The surface this binder covers on its target, a DUF1643 domain-containing protein from Acaryochloris, is made of loops and short stretches of helix. It presents exposed proline, leucine and tyrosine side chains, bordered by polar groups and arginines. All structures and binding effects here come from computation, and experiments could tell a different story.

Target sequence: MITIGNERSGAAFSPCRTWRYQLWRRWNGTPLIIIIGLNPSTADESYNDPTITRCMGFAQREGYGGLLMLNLFAFRATAPADLKEAQDPIGPENDGVILSKCQNQDRVIVAWGNHGGFCGRDRIISTLLNSSATKVECFGVTQSGCPRHPLYLKKDTPLVQWSG

Starting binder: NREEAEEKFFKLLDLATEAFKKEYGSGGSDDDDDDYDEDELEEFGDIMQEFYNEYIRKGKTENVVDDFLEYFKEKDPEKFPKVYKSLVKQLR

A model of the two together, with the target as the first chain:
């Protein structure tokens, strides 16, 4: 895993950049809020995509000084079909990163949408998070019971407890 | 410039999301965004992110609204006519 960028803006990738394990943005010295999405798209150490821009807004709303973006799947793809066709959509270091970063966190936000059930991934990560005793929240649930993806949410969408 | 194009994109994303919810919502609620088909909305969100990557990120920023409407029509011709009507109404 290769760290690129600086303390204010960066990402951690596989050497081939196929898997993005972490992405962070920091605008002041307070702790980062962790959001776990589905999988990375095009955001990197320097440039946001629309999802990252939305997540930064939610982090600011909650009074945090930064964002740490993690994902159920570390494989970079814009379309879910490409994710589902990948030979290794999760990435070999992803579980270790999620566990280590979520240890001793007061809050973690999950926001992976309806595709999180692919490979049973949502249940695996939920179990992993429960073992860390972290408080897990979401922006509400879809009709299928999945935590909502942040891209299309209103700015005032409240956080609720995630039990699932 | 790039900053202006991004502002236009996020305004367009919000308006198009609202239009999509209105046209493809599963219930009769006027003000509640919980009554829409979230699989369809997530697919729409994918199209919006693809447009961002192909246009805004690459500096193709001179005609953001027109470029988006043409891109969406190409990517989802079945949903475009209904979403387009709602979008134009809101852009007034």
């Amino acid at each position: 895993m290769i760290t690129i960028g600086n303390e204010r803006s960066g990402a951690a990738f596989s050497p081939c950049r196929t898997w993005r394990y972490q992405l962070w943005r920091r605008w002041n010295g307070t702790p980062l809020i962790i959001i776990i999405g589905l999988n990375p798209s095009t955001a990197d150490e320097s440039y946001n995509d629309p999802t990252i821009t939305r997540c930064m807004g939610f982090a600011q709303r909650e009074g945090y000084g930064g964002l740490l973006m993690l994902n159920l799947f570390a494989f970079r793809a814009t379309a879910p079909a490409d994710l589902k066709e990948a030979q290794d959509p999760i990435g070999p270091e992803n579980d270790g990163v999620i566990l280590s970063k979520c240890q001793n966190q007061d809050r973690v936000i999950v926001a992976w949408g309806n595709h999180g059930g692919f490979c049973g991934r949502d249940r695996i990560i939920s179990t992993l998070l429960n073992s860390s005793a972290t408080k897990v929240e979401c922006f509400g649930v879809t009709q299928s019971g999945c935590p909502r993806h942040p891209l299309y949410l209103k700015k005032d969408t409240p956080l609720v407890q995630w039990s699932g | 410039n790039r900053e202006e194009a991004e502002e236009k994109f996020f305004k367009l994303l919000d308006l198009a999301t609202e239009a999509f919810k209105k046209e493809y919502g599963s219930g009769g609620s006027d003000d509640d965004d919980d009554d829409y088909d979230e699989d369809e909305l997530e697919e729409f969100g994918d199209i919006m992110q693809e447009f961002y990557n192909e246009y805004i990120r690459k500096g193709k920023t001179e005609n953001v609204v027109d470029d988006f409407l043409e891109y969406f029509k190409e990517k989802d011709p079945e949903k475009f006519p209904k979403v387009y009507k709602s979008l134009v109404k809101q852009l007034r």

The binder's first helix lays F9, F10, L13 and T17 against target P50, T53, L151 and Y152, while its D14 pairs with target R54. Its second helix runs across the same patch, from target R148 to T42. Each design is made from the best so far, the incumbent, and compared with it.

What happens with R2E, a charge reversal in the first helix at a position with no lasting target contact? Predicted binding is stronger, and this design becomes the incumbent. E2 makes no lasting contact either, though the backbone of binder Y36 gains a hydrogen bond to target Q143. The contacts offer no clear explanation.

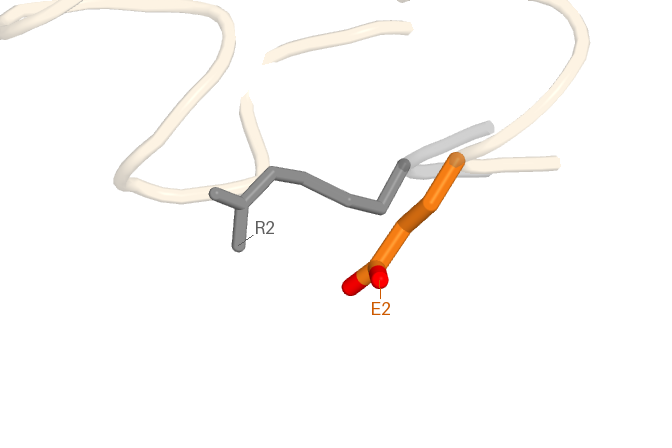
R2E, with no target residue near enough to draw; close-ups show old side chains in gray, new ones in orange and target residues in blue. These views use one predicted model apiece and draw its polar contacts as dashes; the text follows the consensus of the predictions, so the two can differ.

How does the second helix respond to L41V, where leucine rests against target Y152? The design is predicted to bind more weakly. Valine still touches Y152, and binder E42 and Q49 even gain contacts. The shorter side chain may cover the ring less well, and its branching near the backbone is less suited to a helix.

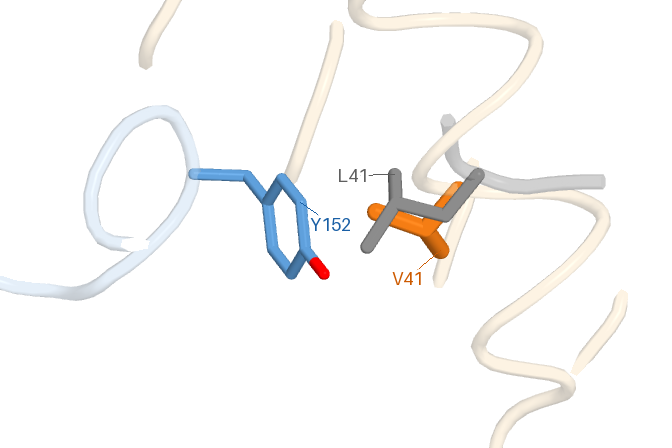
L41V beside target Y152.

What about Y52M, farther along that helix, where tyrosine lies against target P50? Predicted binding is much weaker. Methionine still reaches P50, but proline stacks well on aromatic rings, and a flexible chain is probably a poor substitute for that flat face.

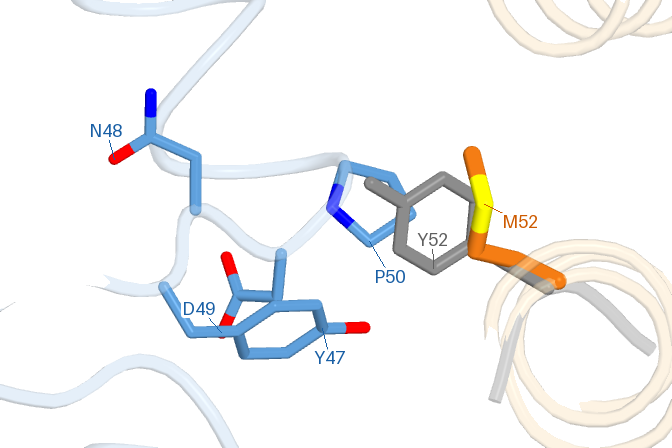
Y52M with target Y47, N48, D49 and P50.

What does D46V do to a second-helix position where aspartate only grazes target P80 and Y152? This design is predicted to bind more tightly and takes over as incumbent. V46 settles against target A79, and binder Q49 and N53 both gain contacts with target T78, although the Y36 hydrogen bond goes. A small nonpolar group likely suits this loop better than a charge with no partner.

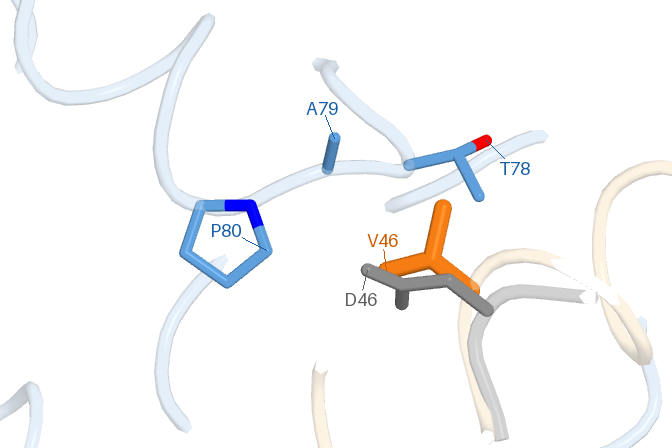
D46V with target T78, A79 and P80.

Suppose L41M/G45V/V46D are made together, changing the leucine on target Y152, a glycine that scarcely reaches that ring, and the valine on target A79: what follows? Predicted binding is about the same, so the incumbent stays. M41 keeps the Y152 contact, V45 meets target L151 and Y152, and D46 gives up A79. New packing at 45 may offset the loss at 46, but the effects cannot be separated.

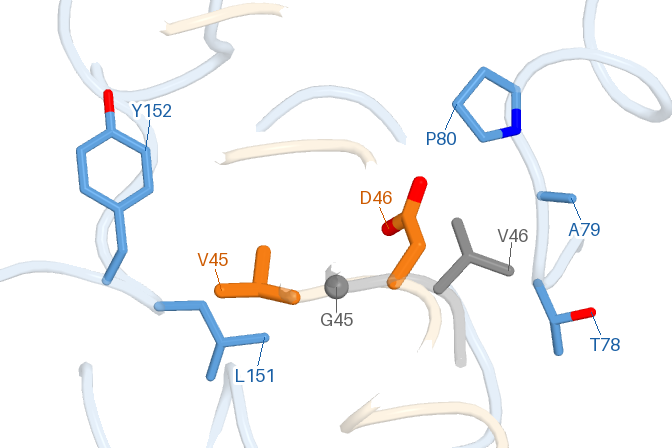
V46D and G45V with target T78, A79, P80, L151 and Y152.

How does the first helix take F9Y/L13K/T17V, where F9 touches target P50, L13 touches L151 and Y152, and T17 skims Y152? The design is predicted to bind far more weakly. Y9 keeps P50 and V17 packs against Y152. K13 touches L151 and hydrogen-bonds to its backbone, but brings a positive charge close to target R54. Repulsion is a plausible cause, though lysine is not tested alone.

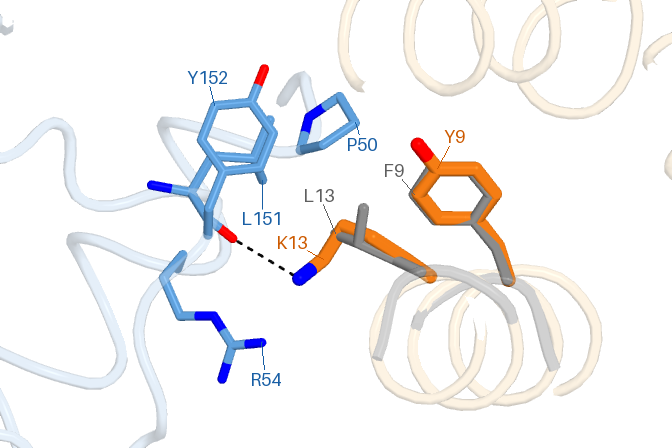
L13K and F9Y with target P50, R54, L151 and Y152.

What comes of E38D, which shortens a second-helix glutamate that lies on target T142 and forms a salt bridge with R148? Predicted binding barely moves, and the mutation is not kept. D38 holds on to T142 but loses the salt bridge, while binder E42 gains a hydrogen bond to the backbone of target N114. The bridge seems dispensable here.

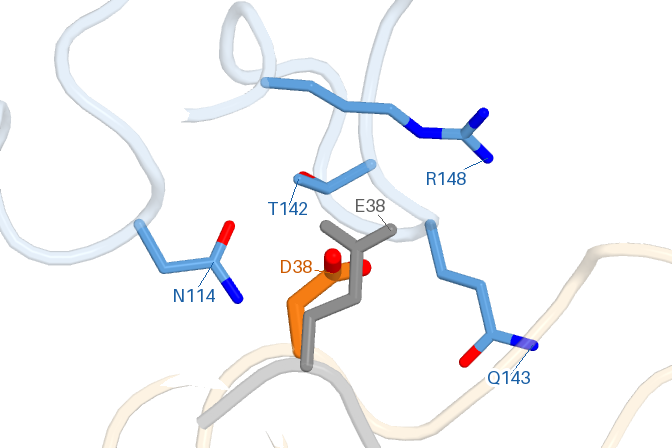
E38D with target N114, T142, Q143 and R148.

And D35N, which removes a charge from a binder loop residue that brushes target Q143? There is no real change in predicted binding, so the incumbent remains. Asparagine sits just as lightly on Q143, and the backbone bond from binder Y36 returns without evident benefit.

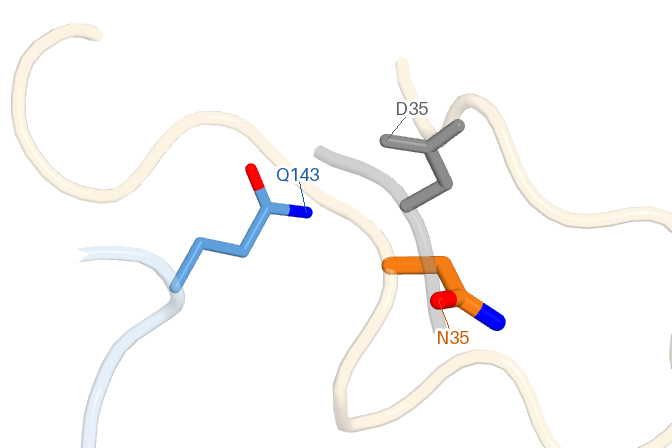
D35N beside target Q143.

What is the effect of D39Q/G45V/Y52W in the second helix, where D39 hydrogen-bonds to target N114, G45 hardly touches Y152, and Y52 rests on P50? Predicted binding is stronger, and all three mutations pass into the new incumbent. Q39 largely lets go of N114, V45 packs against L151 and Y152, and W52 keeps P50 while adding packing and a hydrogen bond with target Y47. Elsewhere, binder E6 bonds to target T53 and binder Y36 and E38 to Q143, while binder E42 and R57 lose hydrogen bonds. Filling the space above the glycine and enlarging the ring could both help, but no single mutation can be credited.

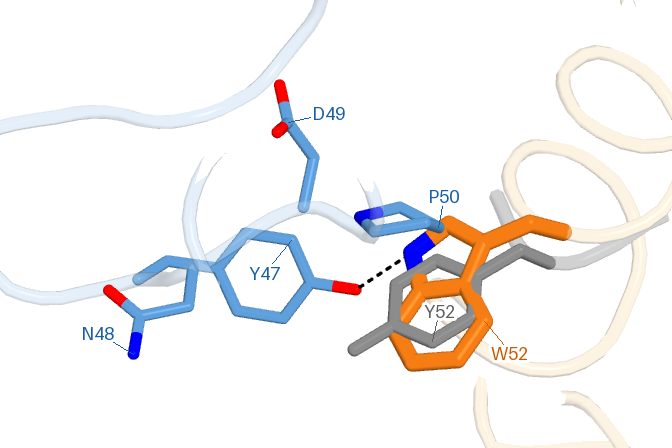
Y52W with target Y47, N48, D49 and P50.

Does Q90E matter, in the fourth helix, where glutamine has no regular contact with the target? Predicted binding stays level, and the mutation is dropped. Glutamate finds no partner there either.

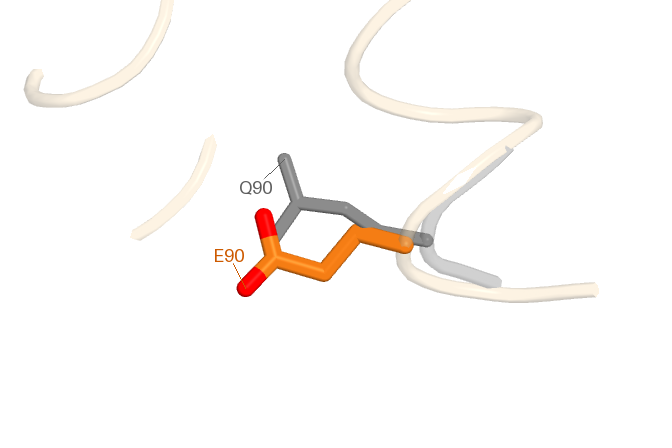
Q90E, with no target residue near enough to draw.

What if L41G removes the side chain that lies against target Y152? Weaker binding is predicted. Glycine makes no lasting contact, and binder E38 loses its bond to the backbone of target Q143. As with valine, less cover for the ring and a less stable helix are likely reasons.

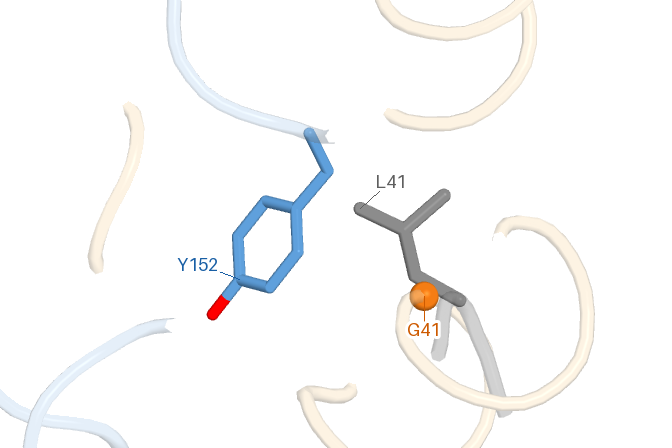
L41G beside target Y152.

How does E6N/L13E/D37Q fare, given that E6 hydrogen-bonds to target T53, L13 leans on L151, and the loop residue D37 just reaches Q143? Predicted binding is far weaker. The binder cannot be placed on the target with confidence, so its new contacts are unknown. A charge beside nonpolar L151 may be costly, but the other two mutations could also be responsible.

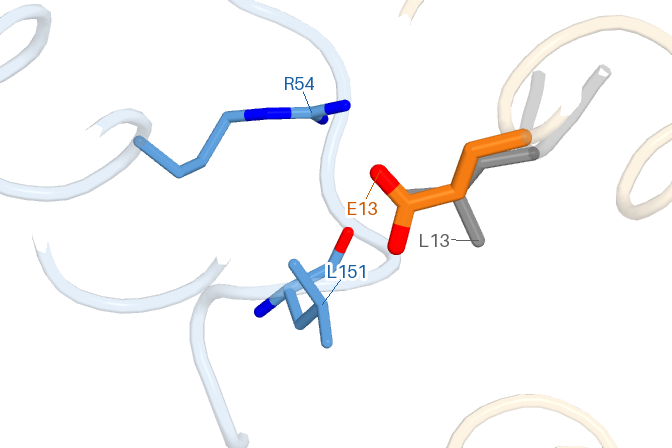
L13E with target R54 and L151, the variant laid onto the earlier design's pose.

What does E38D do in the present incumbent, where E38 touches target T142, pairs with R148, and hydrogen-bonds to Y152 and the backbone of Q143? Predicted binding is essentially unchanged, and glutamate stays. Aspartate keeps all of these but the Q143 bond, so either acid appears to fit.

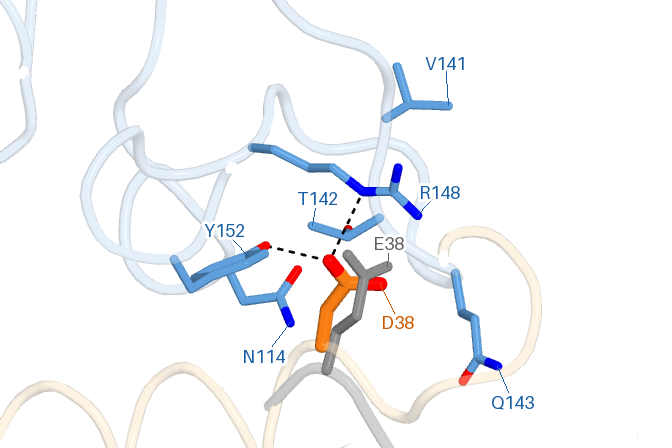
E38D with target N114, V141, T142, Q143, R148 and Y152.

Is anything altered by D31E, which lengthens a binder loop residue with no stable target contact? The design is predicted to bind about as well as the incumbent, which stands. E31 also stays clear of the target, and binder V45 slips off target Y152 at no apparent cost.

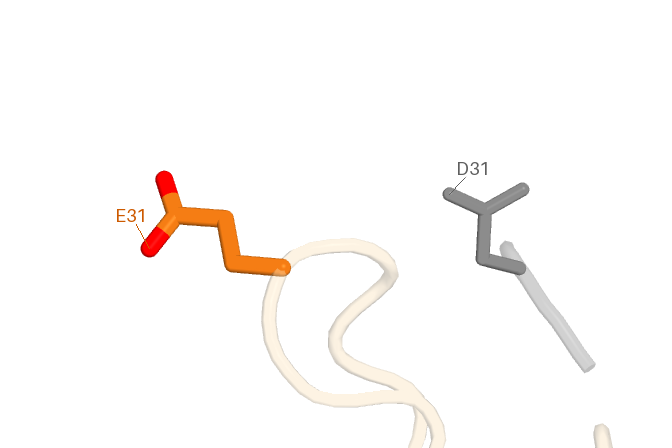
D31E, with the old binder laid onto the new pose and no target residue near enough to draw.

What about N1G/K22R/E38D, joining two positions that do not engage the target with the glutamate that meets target T142, Q143, R148 and Y152? Predicted binding holds steady, and none is carried forward. G1 and R22 form no lasting contacts, and D38 again gives up only the Q143 bond.

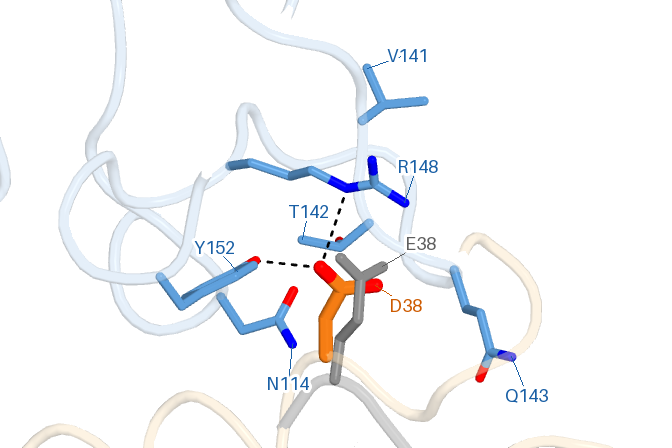
E38D with target N114, V141, T142, Q143, R148 and Y152.

How does T17V behave alone, replacing the threonine that skims target Y152? It makes little difference to predicted binding and is not retained. V17 packs against the ring as binder V45 loses it, so one contact may simply replace another.

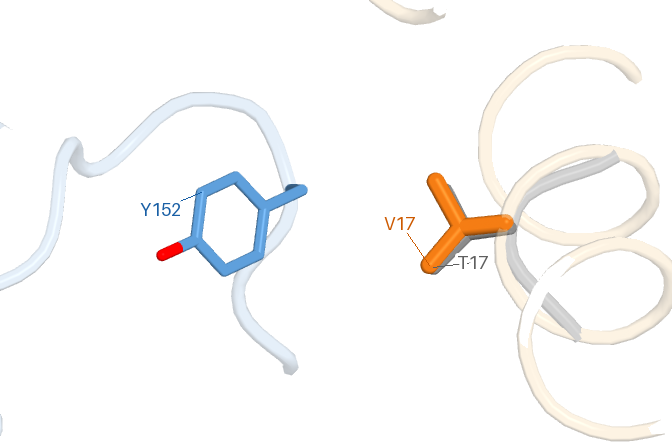
T17V beside target Y152.

And what of L13N, which puts an amide in place of the leucine on target L151? Predicted binding is similar, leaving the incumbent in place. N13 still touches L151 and adds a hydrogen bond to its backbone. The position evidently tolerates a neutral polar group, which hints that charge, or the accompanying mutations, hurt the lysine and glutamate designs.

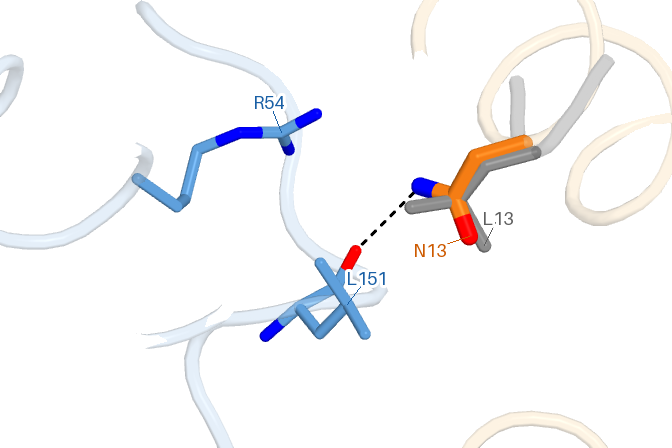
L13N with target R54 and L151.

The best design overall carries R2E/D39Q/G45V/D46V/Y52W. It is predicted to bind much more tightly than the starting binder, and its interface is modelled with confidence.

Final binder: NEEEAEEKFFKLLDLATEAFKKEYGSGGSDDDDDDYDEQELEEFVVIMQEFWNEYIRKGKTENVVDDFLEYFKEKDPEKFPKVYKSLVKQLR

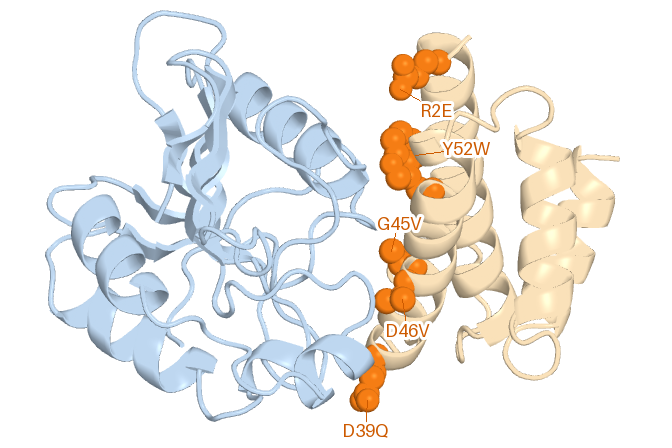
The whole final complex, with the target in pale blue, the binder in pale orange and side chains that differ from the start as orange spheres.

For this target, the predictions favor broad nonpolar cover over P50, L151 and Y152. That means an aromatic ring at binder position 52, with tryptophan also reaching target Y47, and a long hydrophobic side chain such as leucine at 41. Valine at 46 suits target A79, and valine at 45 fits against L151 and Y152, though it is never tested alone. Binder F9 and F10 complete the cover of P50, and position 13 accepts leucine or asparagine.

Around the edge, the favored design keeps polar partners: binder D14 for target R54, either acid at 38 near R148, E42 for N114, and N53 for T42 and T78. Of these, only 38 is varied. The predictions argue against methionine at 52, valine or glycine at 41 and, less certainly, a charge at 13. Changes away from the interface mostly leave predicted binding as it was, with R2E the unexplained exception.